# Mutating a minibinder against a flavin reductase-like protein

The surface this binder covers is mostly β-strand, with hydrophobic and aromatic side chains bordered by polar loops. It belongs to a flavin reductase-like domain-containing protein from Bradyrhizobium. All structures and outcomes here are computed predictions, untested by experiment.

Target sequence: MRKLASSVVVITACSEGQKNGLTATSMCSLSTDPQSILICVNKDASATEIILQSRCFAVNVLAEHQQEIATLFSRPKLAPEQRFSGACWHELKSGAPILADALASLDCEVATHFLYGTHYVFIGRVLAMQSLEGLGLLYCNGQYRQLKESA

Starting binder, 90 residues: GGVNLKVDIDLVEEFLQQVKEEWRNGEISEEMARVFLYAAMVLLLLAKYPDIDEEKFEEYKKRFEEKMQDMSPDEIMEMLEKLIEKLRNQ

Predicted starting complex, target first:
Amino acid sequence: MRKLASSVVVITACSEGQKNGLTATSMCSLSTDPQSILICVNKDASATEIILQSRCFAVNVLAEHQQEIATLFSRPKLAPEQRFSGACWHELKSGAPILADALASLDCEVATHFLYGTHYVFIGRVLAMQSLEGLGLLYCNGQYRQLKESA
Amino acid sequence: GGVNLKVDIDLVEEFLQQVKEEWRNGEISEEMARVFLYAAMVLLLLAKYPDIDEEKFEEYKKRFEEKMQDMSPDEIMEMLEKLIEKLRNQ
Repeated sequence: MRKLASSVVVITACSEGQKNGLTATSMCSLSTDPQSILICVNKDASATEIILQSRCFAVNVLAEHQQEIATLFSRPKLAPEQRFSGACWHELKSGAPILADALASLDCEVATHFLYGTHYVFIGRVLAMQSLEGLGLLYCNGQYRQLKESA
Repeated sequence: GGVNLKVDIDLVEEFLQQVKEEWRNGEISEEMARVFLYAAMVLLLLAKYPDIDEEKFEEYKKRFEEKMQDMSPDEIMEMLEKLIEKLRNQ
């Protein structure tokens, strides 16, 4: 189930050794073969220029226990090294930072993008991915939440 | 070249229905609803013309953006739903 407002992701990018990212709740799968996704990113977010320069980005779907990571990437004016220092990051294909223990990570090249209002829309082709079993971190009513086992 | 994306119309419809639900429940602003609806239209354009060249792609996006200025989010949603229906019947 892919939902615009329920799952918490961290979008990351790296250009010429400079990396950053942002927490978001908007991602949409566009196709499954070849895999393509859509993200919406505020034009003034610190990672936005890095995505534009590198033409690449990663989407790291956070697991239910990763609220602290979501918080670090949602704070304005936090230095990149402070955001990245609390977890293990590696690369797959594009050079974008991949969170080692994310629920899922999708490493993408930008196929097209456009600006509408205050947001860029990036459409990416998935170059590589990784996933683990588990439950995702949710965001609802201004709060991070976990899906409880109710079945 | 072209944009070279394969767009699954069923996934675009799922995306559109989610935007519709969130808009009607007051869960997203009109500004964000319009961003998502513009994105949905661009996706449908790519589904209809998978080999569209960049110049025509920009031209069609501009025309739709101008058309949206005179439409409410609900009107845009209805137009996109009709476009999806037409694409499935071809």

The binder's N-terminal loop runs past the target's T112, R125 and S31. Helix 1 covers target residues C28 to S31, while helix 2 lies across the target's L38, C40, F114, Y116 and V121. Helix 3 also reaches Y116. Each round mutates the best design so far and is compared with it.

## Round 1: L43Y

Problem: Does L43Y impair predicted binding?

Solution: Yes, predicted binding is impaired. In helix 2, leucine packs against the target's L30 and L38. Tyrosine keeps both, reaches I123 and hydrogen-bonds to S36, but binder L5 and K6 change partners and binder V35 leaves the target's H119. The larger ring may displace its surroundings, so leucine stays.

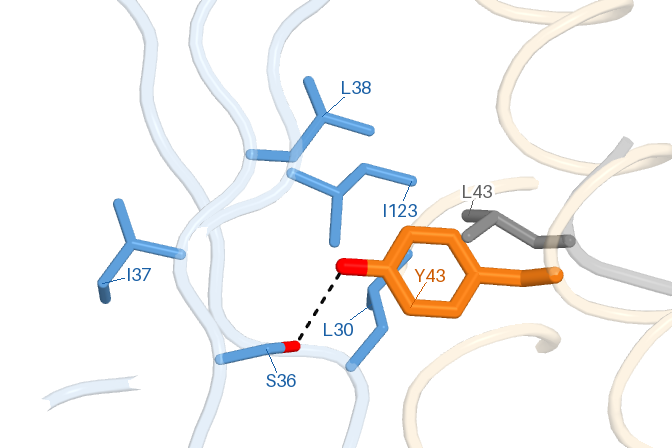
L43Y, with the old side chain gray, the new one orange, and target residues L30, S36, I37, L38 and I123 blue. The close-ups each come from a single predicted structure, whose polar contacts are dashed; the text goes by what most predictions agree on, which may be fewer bonds.

## Round 2: E22W

Problem: Is E22W likely to make the binder stickier?

Solution: No, likely unchanged. This helix 1 glutamate has no steady partner, and tryptophan only grazes the target's A5, probably burying too little surface to matter. We keep glutamate.

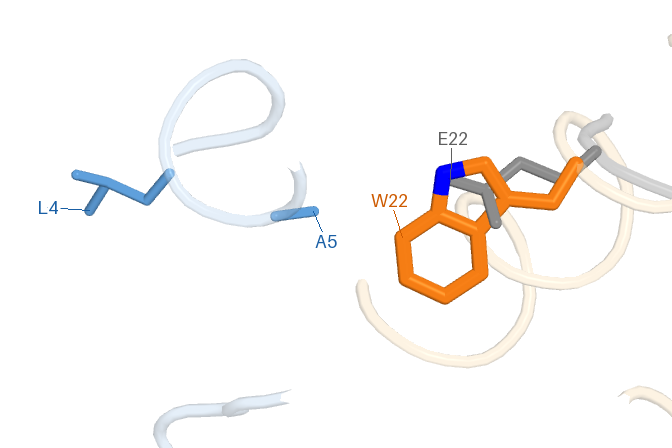
E22W beside target residues L4 and A5.

## Round 3: Y38W

Problem: If Y38W were adopted, would it be worth keeping?

Solution: No, predicted binding declines. From helix 2, tyrosine touches both of the target's aromatics F114 and Y116. Tryptophan holds only Y116, although binder F57 now reaches F114. The double ring seems a poorer fit here.

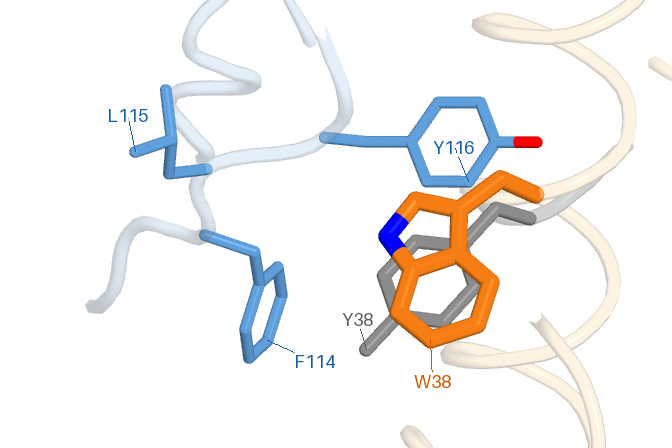
Y38W with target residues F114, L115 and Y116.

## Round 4: E22L, F36H and Y38P

Problem: Do E22L, F36H and Y38P impair modelled binding?

Solution: Yes, severely, and the model cannot place the binder reliably. Position 22 has no steady contact to lose, but histidine makes the ring facing the target's C40 more polar. Proline removes the ring against F114 and Y116 and may disrupt helix 2. We cannot separate these effects.

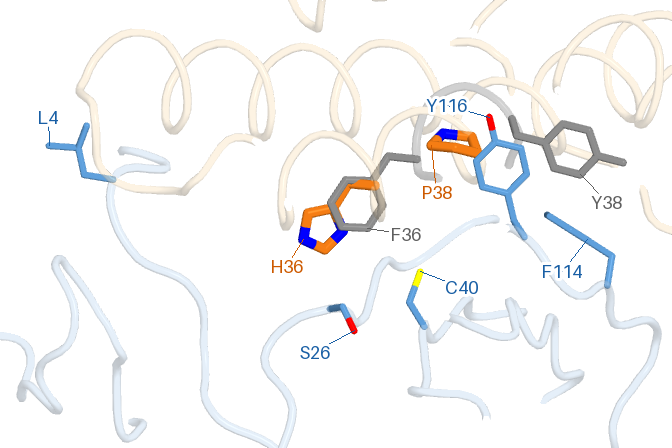
Y38P and F36H with target residues L4, S26, C40, F114 and Y116.

## Round 5: V42L

Problem: Is V42L likely to make the binder stickier?

Solution: No, likely less sticky. Both side chains pack from helix 2 onto the target's F114, so the contacts leave the decline unexplained. Perhaps the space suits the shorter valine, which stays.

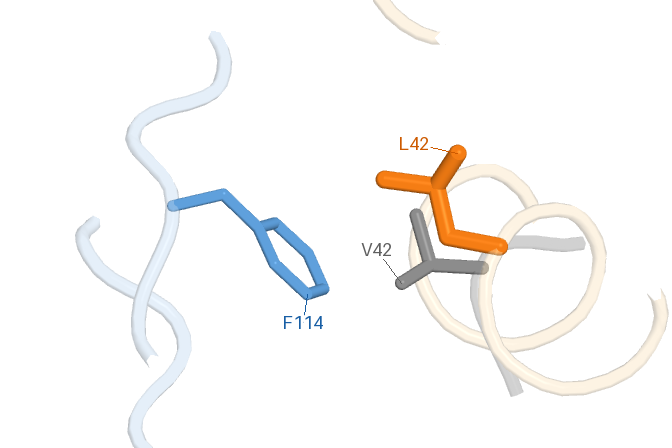
V42L beside the target's F114.

## Round 6: D8Y, E22L and M68W

Problem: Would D8Y, E22L and M68W be worth keeping?

Solution: No, predicted binding falls sharply. Loop residue D8 shares a backbone hydrogen bond with the target's L30, whereas tyrosine rests on S31 instead. Binder V3 also loses its bond to the target's R125. The new leucine reaches the target's L4 and A5, while position 68 still only brushes Y116. A loosened loop could be responsible, but no mutation is isolated.

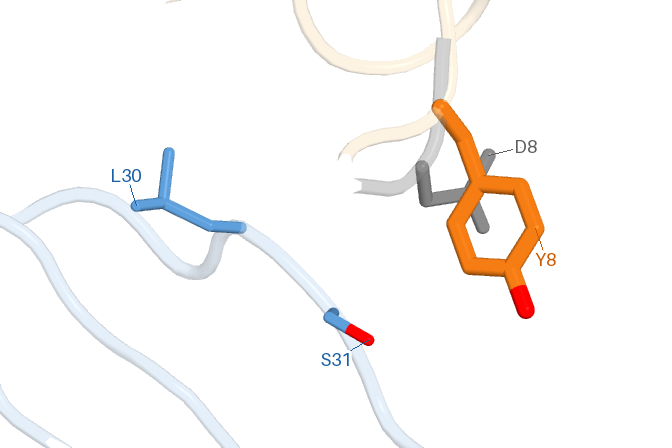
D8Y with target residues L30 and S31.

## Round 7: L11K, Q18E and Y38K

Problem: Do L11K, Q18E and Y38K impair predicted binding?

Solution: Yes, greatly. In helix 1, L11 covers the target's S29, L30 and S31, but lysine keeps only L30. Position 18 trades packing on the target's L4 for a faint touch on K3, and binder D8 loses its backbone bond. Lysine at 38 still meets F114 and Y116. Placing charges against hydrophobic surface plausibly contributes to the loss.

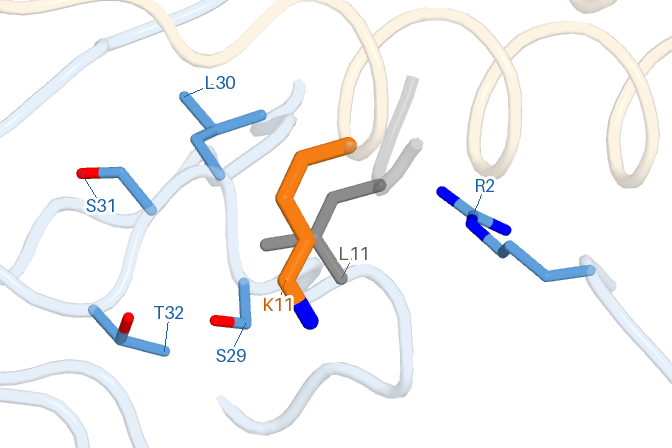
L11K with target residues R2, S29, L30, S31 and T32.

## Round 8: L11H

Problem: Is L11H likely to make the binder stickier?

Solution: No, likely unchanged. Histidine gives up the target's S29 and L30 but packs on S31 and hydrogen-bonds to its backbone. Binder K6 and D8 lose hydrogen bonds, while binder A39 and L43 gain packing. These exchanges may cancel, and leucine stays.

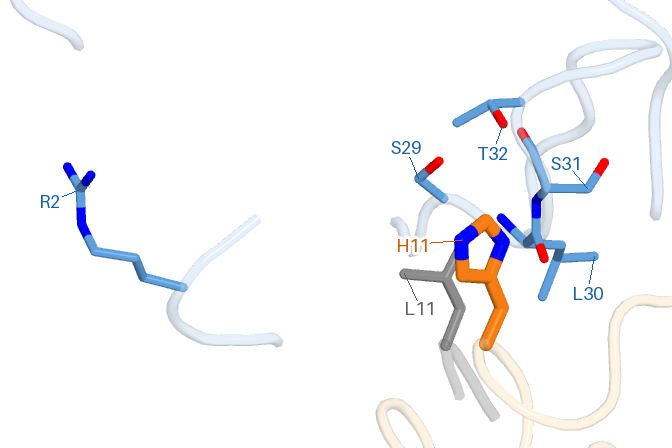
L11H with target residues R2, S29, L30, S31 and T32.

## Round 9: D8F, E22G and F36V

Problem: Would D8F, E22G and F36V be worth adopting?

Solution: No, predicted binding drops steeply, with no dependable placement of the binder. Phenylalanine replaces the aspartate whose backbone pairs with the target's L30, glycine can destabilize helix 1, and valine removes the ring against the target's C40. Any of these could contribute.

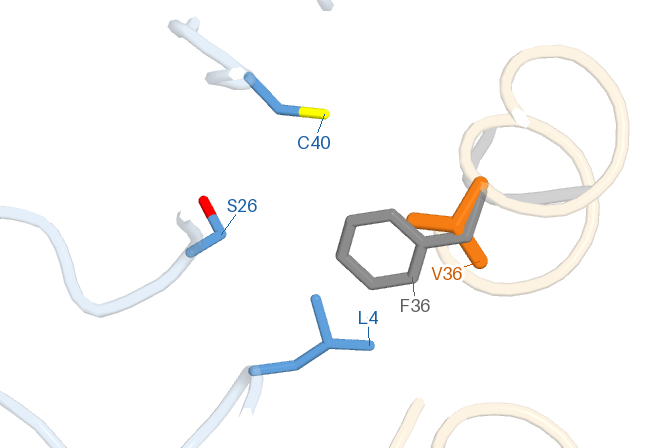
F36V laid onto the earlier design's pose, with target residues L4, S26 and C40.

## Round 10: E14A, V19T and E22Q

Problem: Do E14A, V19T and E22Q impair modelled binding?

Solution: No, it is left intact. Helix 1 positions 14 and 19 have no lasting target contact before or after. Glutamine at 22 adds a hydrogen bond to the target's S6, perhaps too exposed to water to help. None is carried forward.

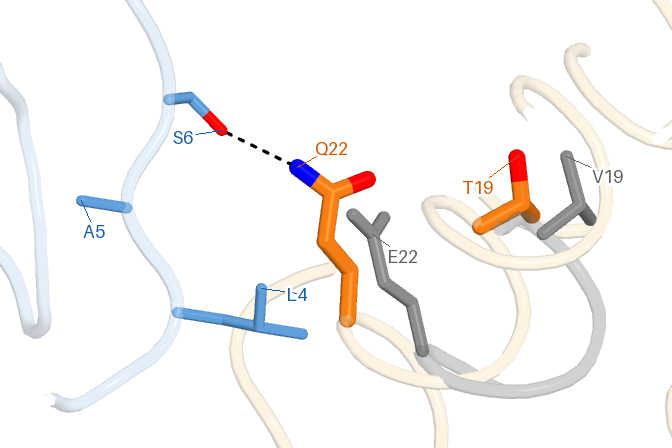
E22Q and V19T with target residues L4, A5 and S6.

## Round 11: M68F

Problem: Is M68F likely to make the binder stickier?

Solution: No, likely much the same. From helix 3, both methionine and phenylalanine only skim the target's Y116, so the ring apparently finds little to stack on. Binder V35 also loses its contact with Y116. Methionine stays.

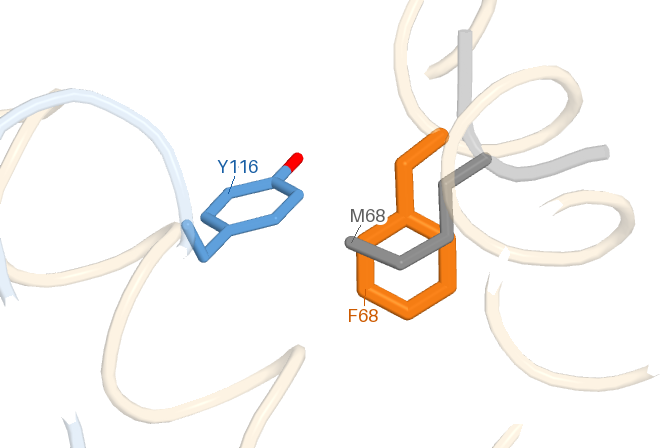
M68F near the target's Y116.

## Round 12: V3I

Problem: If V3I were adopted, would it be worth keeping?

Solution: Yes, predicted binding improves, and V3I joins the best design so far. Like valine, isoleucine in this loop packs on the target's T112 and makes a backbone hydrogen bond to R125. Binder K6 switches its hydrogen bonding from the target's S31 to the backbone of D33. The extra carbon may fit more snugly, though the contacts do not establish why.

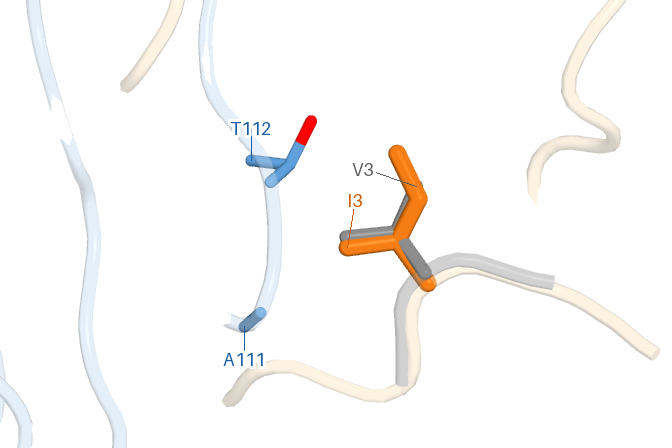
V3I with target residues A111 and T112.

## Round 13: Y60K

Problem: Does Y60K impair predicted binding?

Solution: Yes, it does. Neither residue at this helix 3 position steadily touches the target, so the interface offers no explanation. Tyrosine, which we keep, may support the binder's own fold.

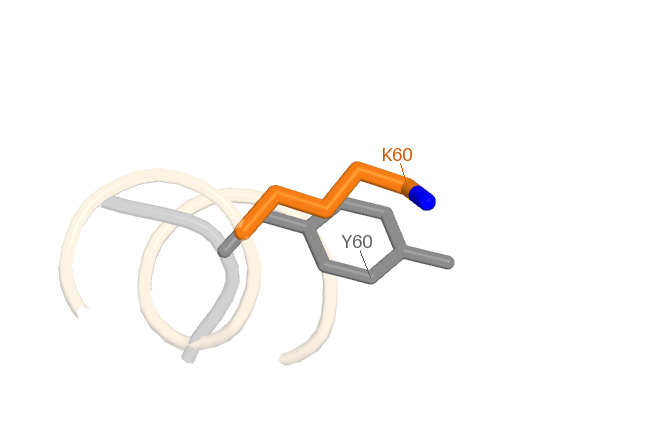
Y60K, with no target residue close enough to be drawn.

## Round 14: R24M, V35H and L43I

Problem: Are R24M, V35H and L43I likely to make the binder stickier?

Solution: No, likely less sticky. Position 24 stays off the interface, and isoleucine at 43 keeps the target's L30 and L38. In helix 2, histidine at 35 retains the target's H119, adds C40 and swaps packing on Y116 for a bond to its backbone. Binder A39 moves from the target's V121 to F114. Burying a polar ring may be costly, but the cause is not isolated.

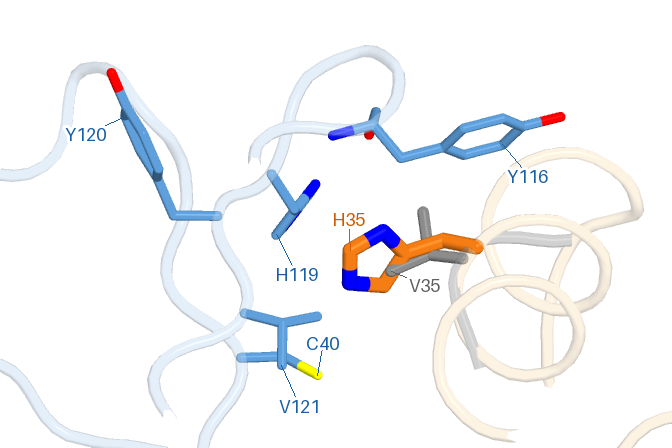
V35H with target residues C40, Y116, H119, Y120 and V121.

## Round 15: K61V

Problem: Would K61V be worth keeping?

Solution: Not especially; predicted binding barely changes. This helix 3 lysine lightly touches the target's H113 and F114, and valine grazes only F114. Helix 2 gains packing while binder K6 and L11 each lose a contact, possibly an even trade. Lysine stays.

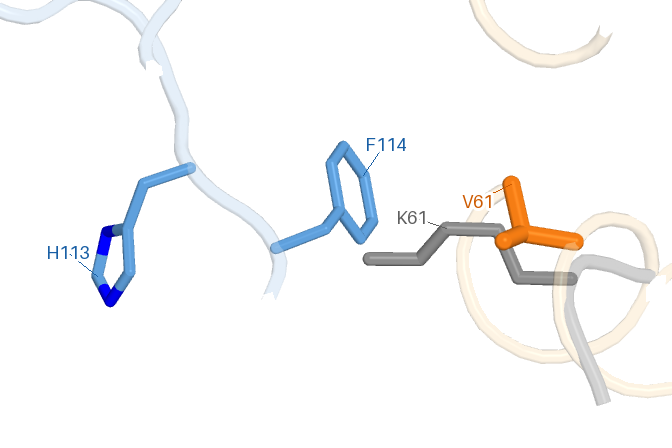
K61V with target residues H113 and F114.

## Round 16: R24E

Problem: Does R24E impair modelled binding?

Solution: No, it is left intact. Neither side chain at this helix 1 position holds onto the target, which probably explains why reversing the charge is tolerated. We keep arginine.

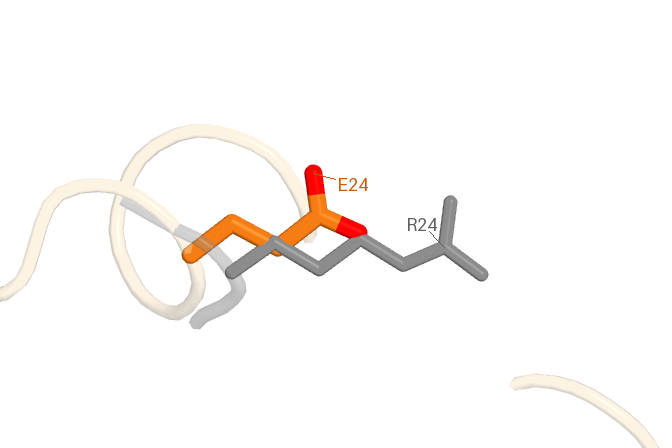
R24E, with no target residue near enough to be shown.

## Round 17: Q18R, F36Y and Y38F

Problem: Are Q18R, F36Y and Y38F likely to make the binder stickier?

Solution: Yes, likely stickier, and all three are kept. Q18 by now only brushes the target's L4, whereas the longer arginine hydrogen-bonds to the backbone of M27. Position 36 retains the target's S26 and C40, position 38 retains F114 and Y116, and binder V35 gains C40. A new polar link alongside preserved ring packing may explain the gain, but the credit belongs to the set.

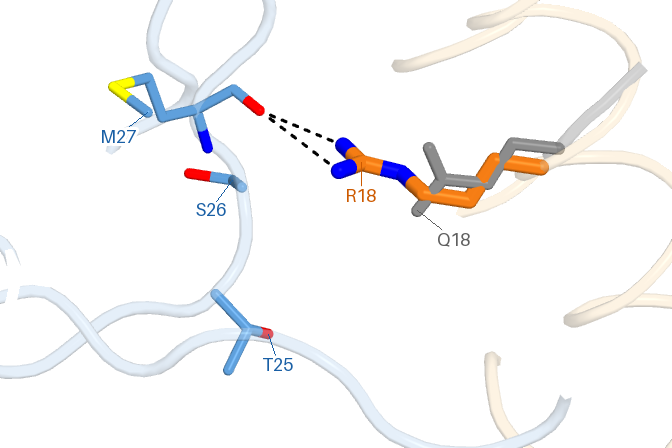
Q18R with target residues T25, S26 and M27.

## What this target wants from a binder

The best design overall carries V3I, Q18R, F36Y and Y38F, and is predicted to bind better than the start.

Final binder: GGINLKVDIDLVEEFLQRVKEEWRNGEISEEMARVYLFAAMVLLLLAKYPDIDEEKFEEYKKRFEEKMQDMSPDEIMEMLEKLIEKLRNQ

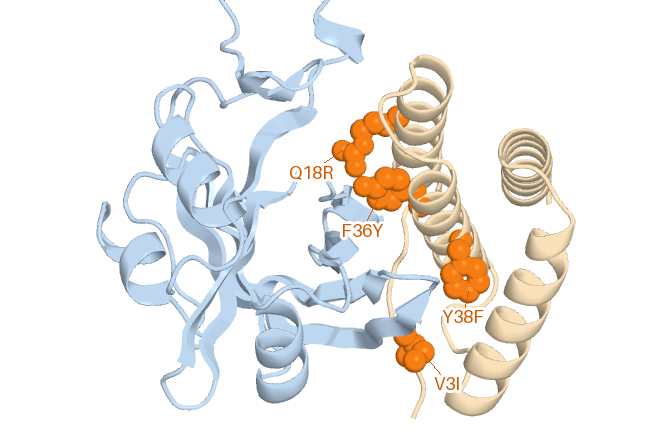
The final complex, with the target pale blue, the binder pale orange and side chains that differ from the start as orange spheres.

The predictions favor a closely fitted, largely hydrophobic helix 2. They prefer single aromatic rings at binder position 36, against the target's S26 and C40, and at 38, against F114 and Y116. Around these sit compact nonpolar residues: V35 by the target's H119, A39 on V121, V42 on F114, and L43 on L30 and L38.

Outside that helix, they favor isoleucine at 3 against the target's T112, with the loop's backbone bonds to R125 and L30 preserved. Binder L11 and F15 cover the target's C28 to S31, although histidine is tolerated at 11. Arginine at 18, reaching the target's M27 backbone, belongs to the best combination.

The predictions discourage larger side chains at 38, 42 and 43, and lysine in place of binder Y60. Combinations that put aromatics at 8, lysines at 11 and 38, or histidine or valine at 36 fare very poorly, though individual blame is uncertain. The substitutions tried at peripheral positions 22, 24, 61 and 68 bring no predicted gain.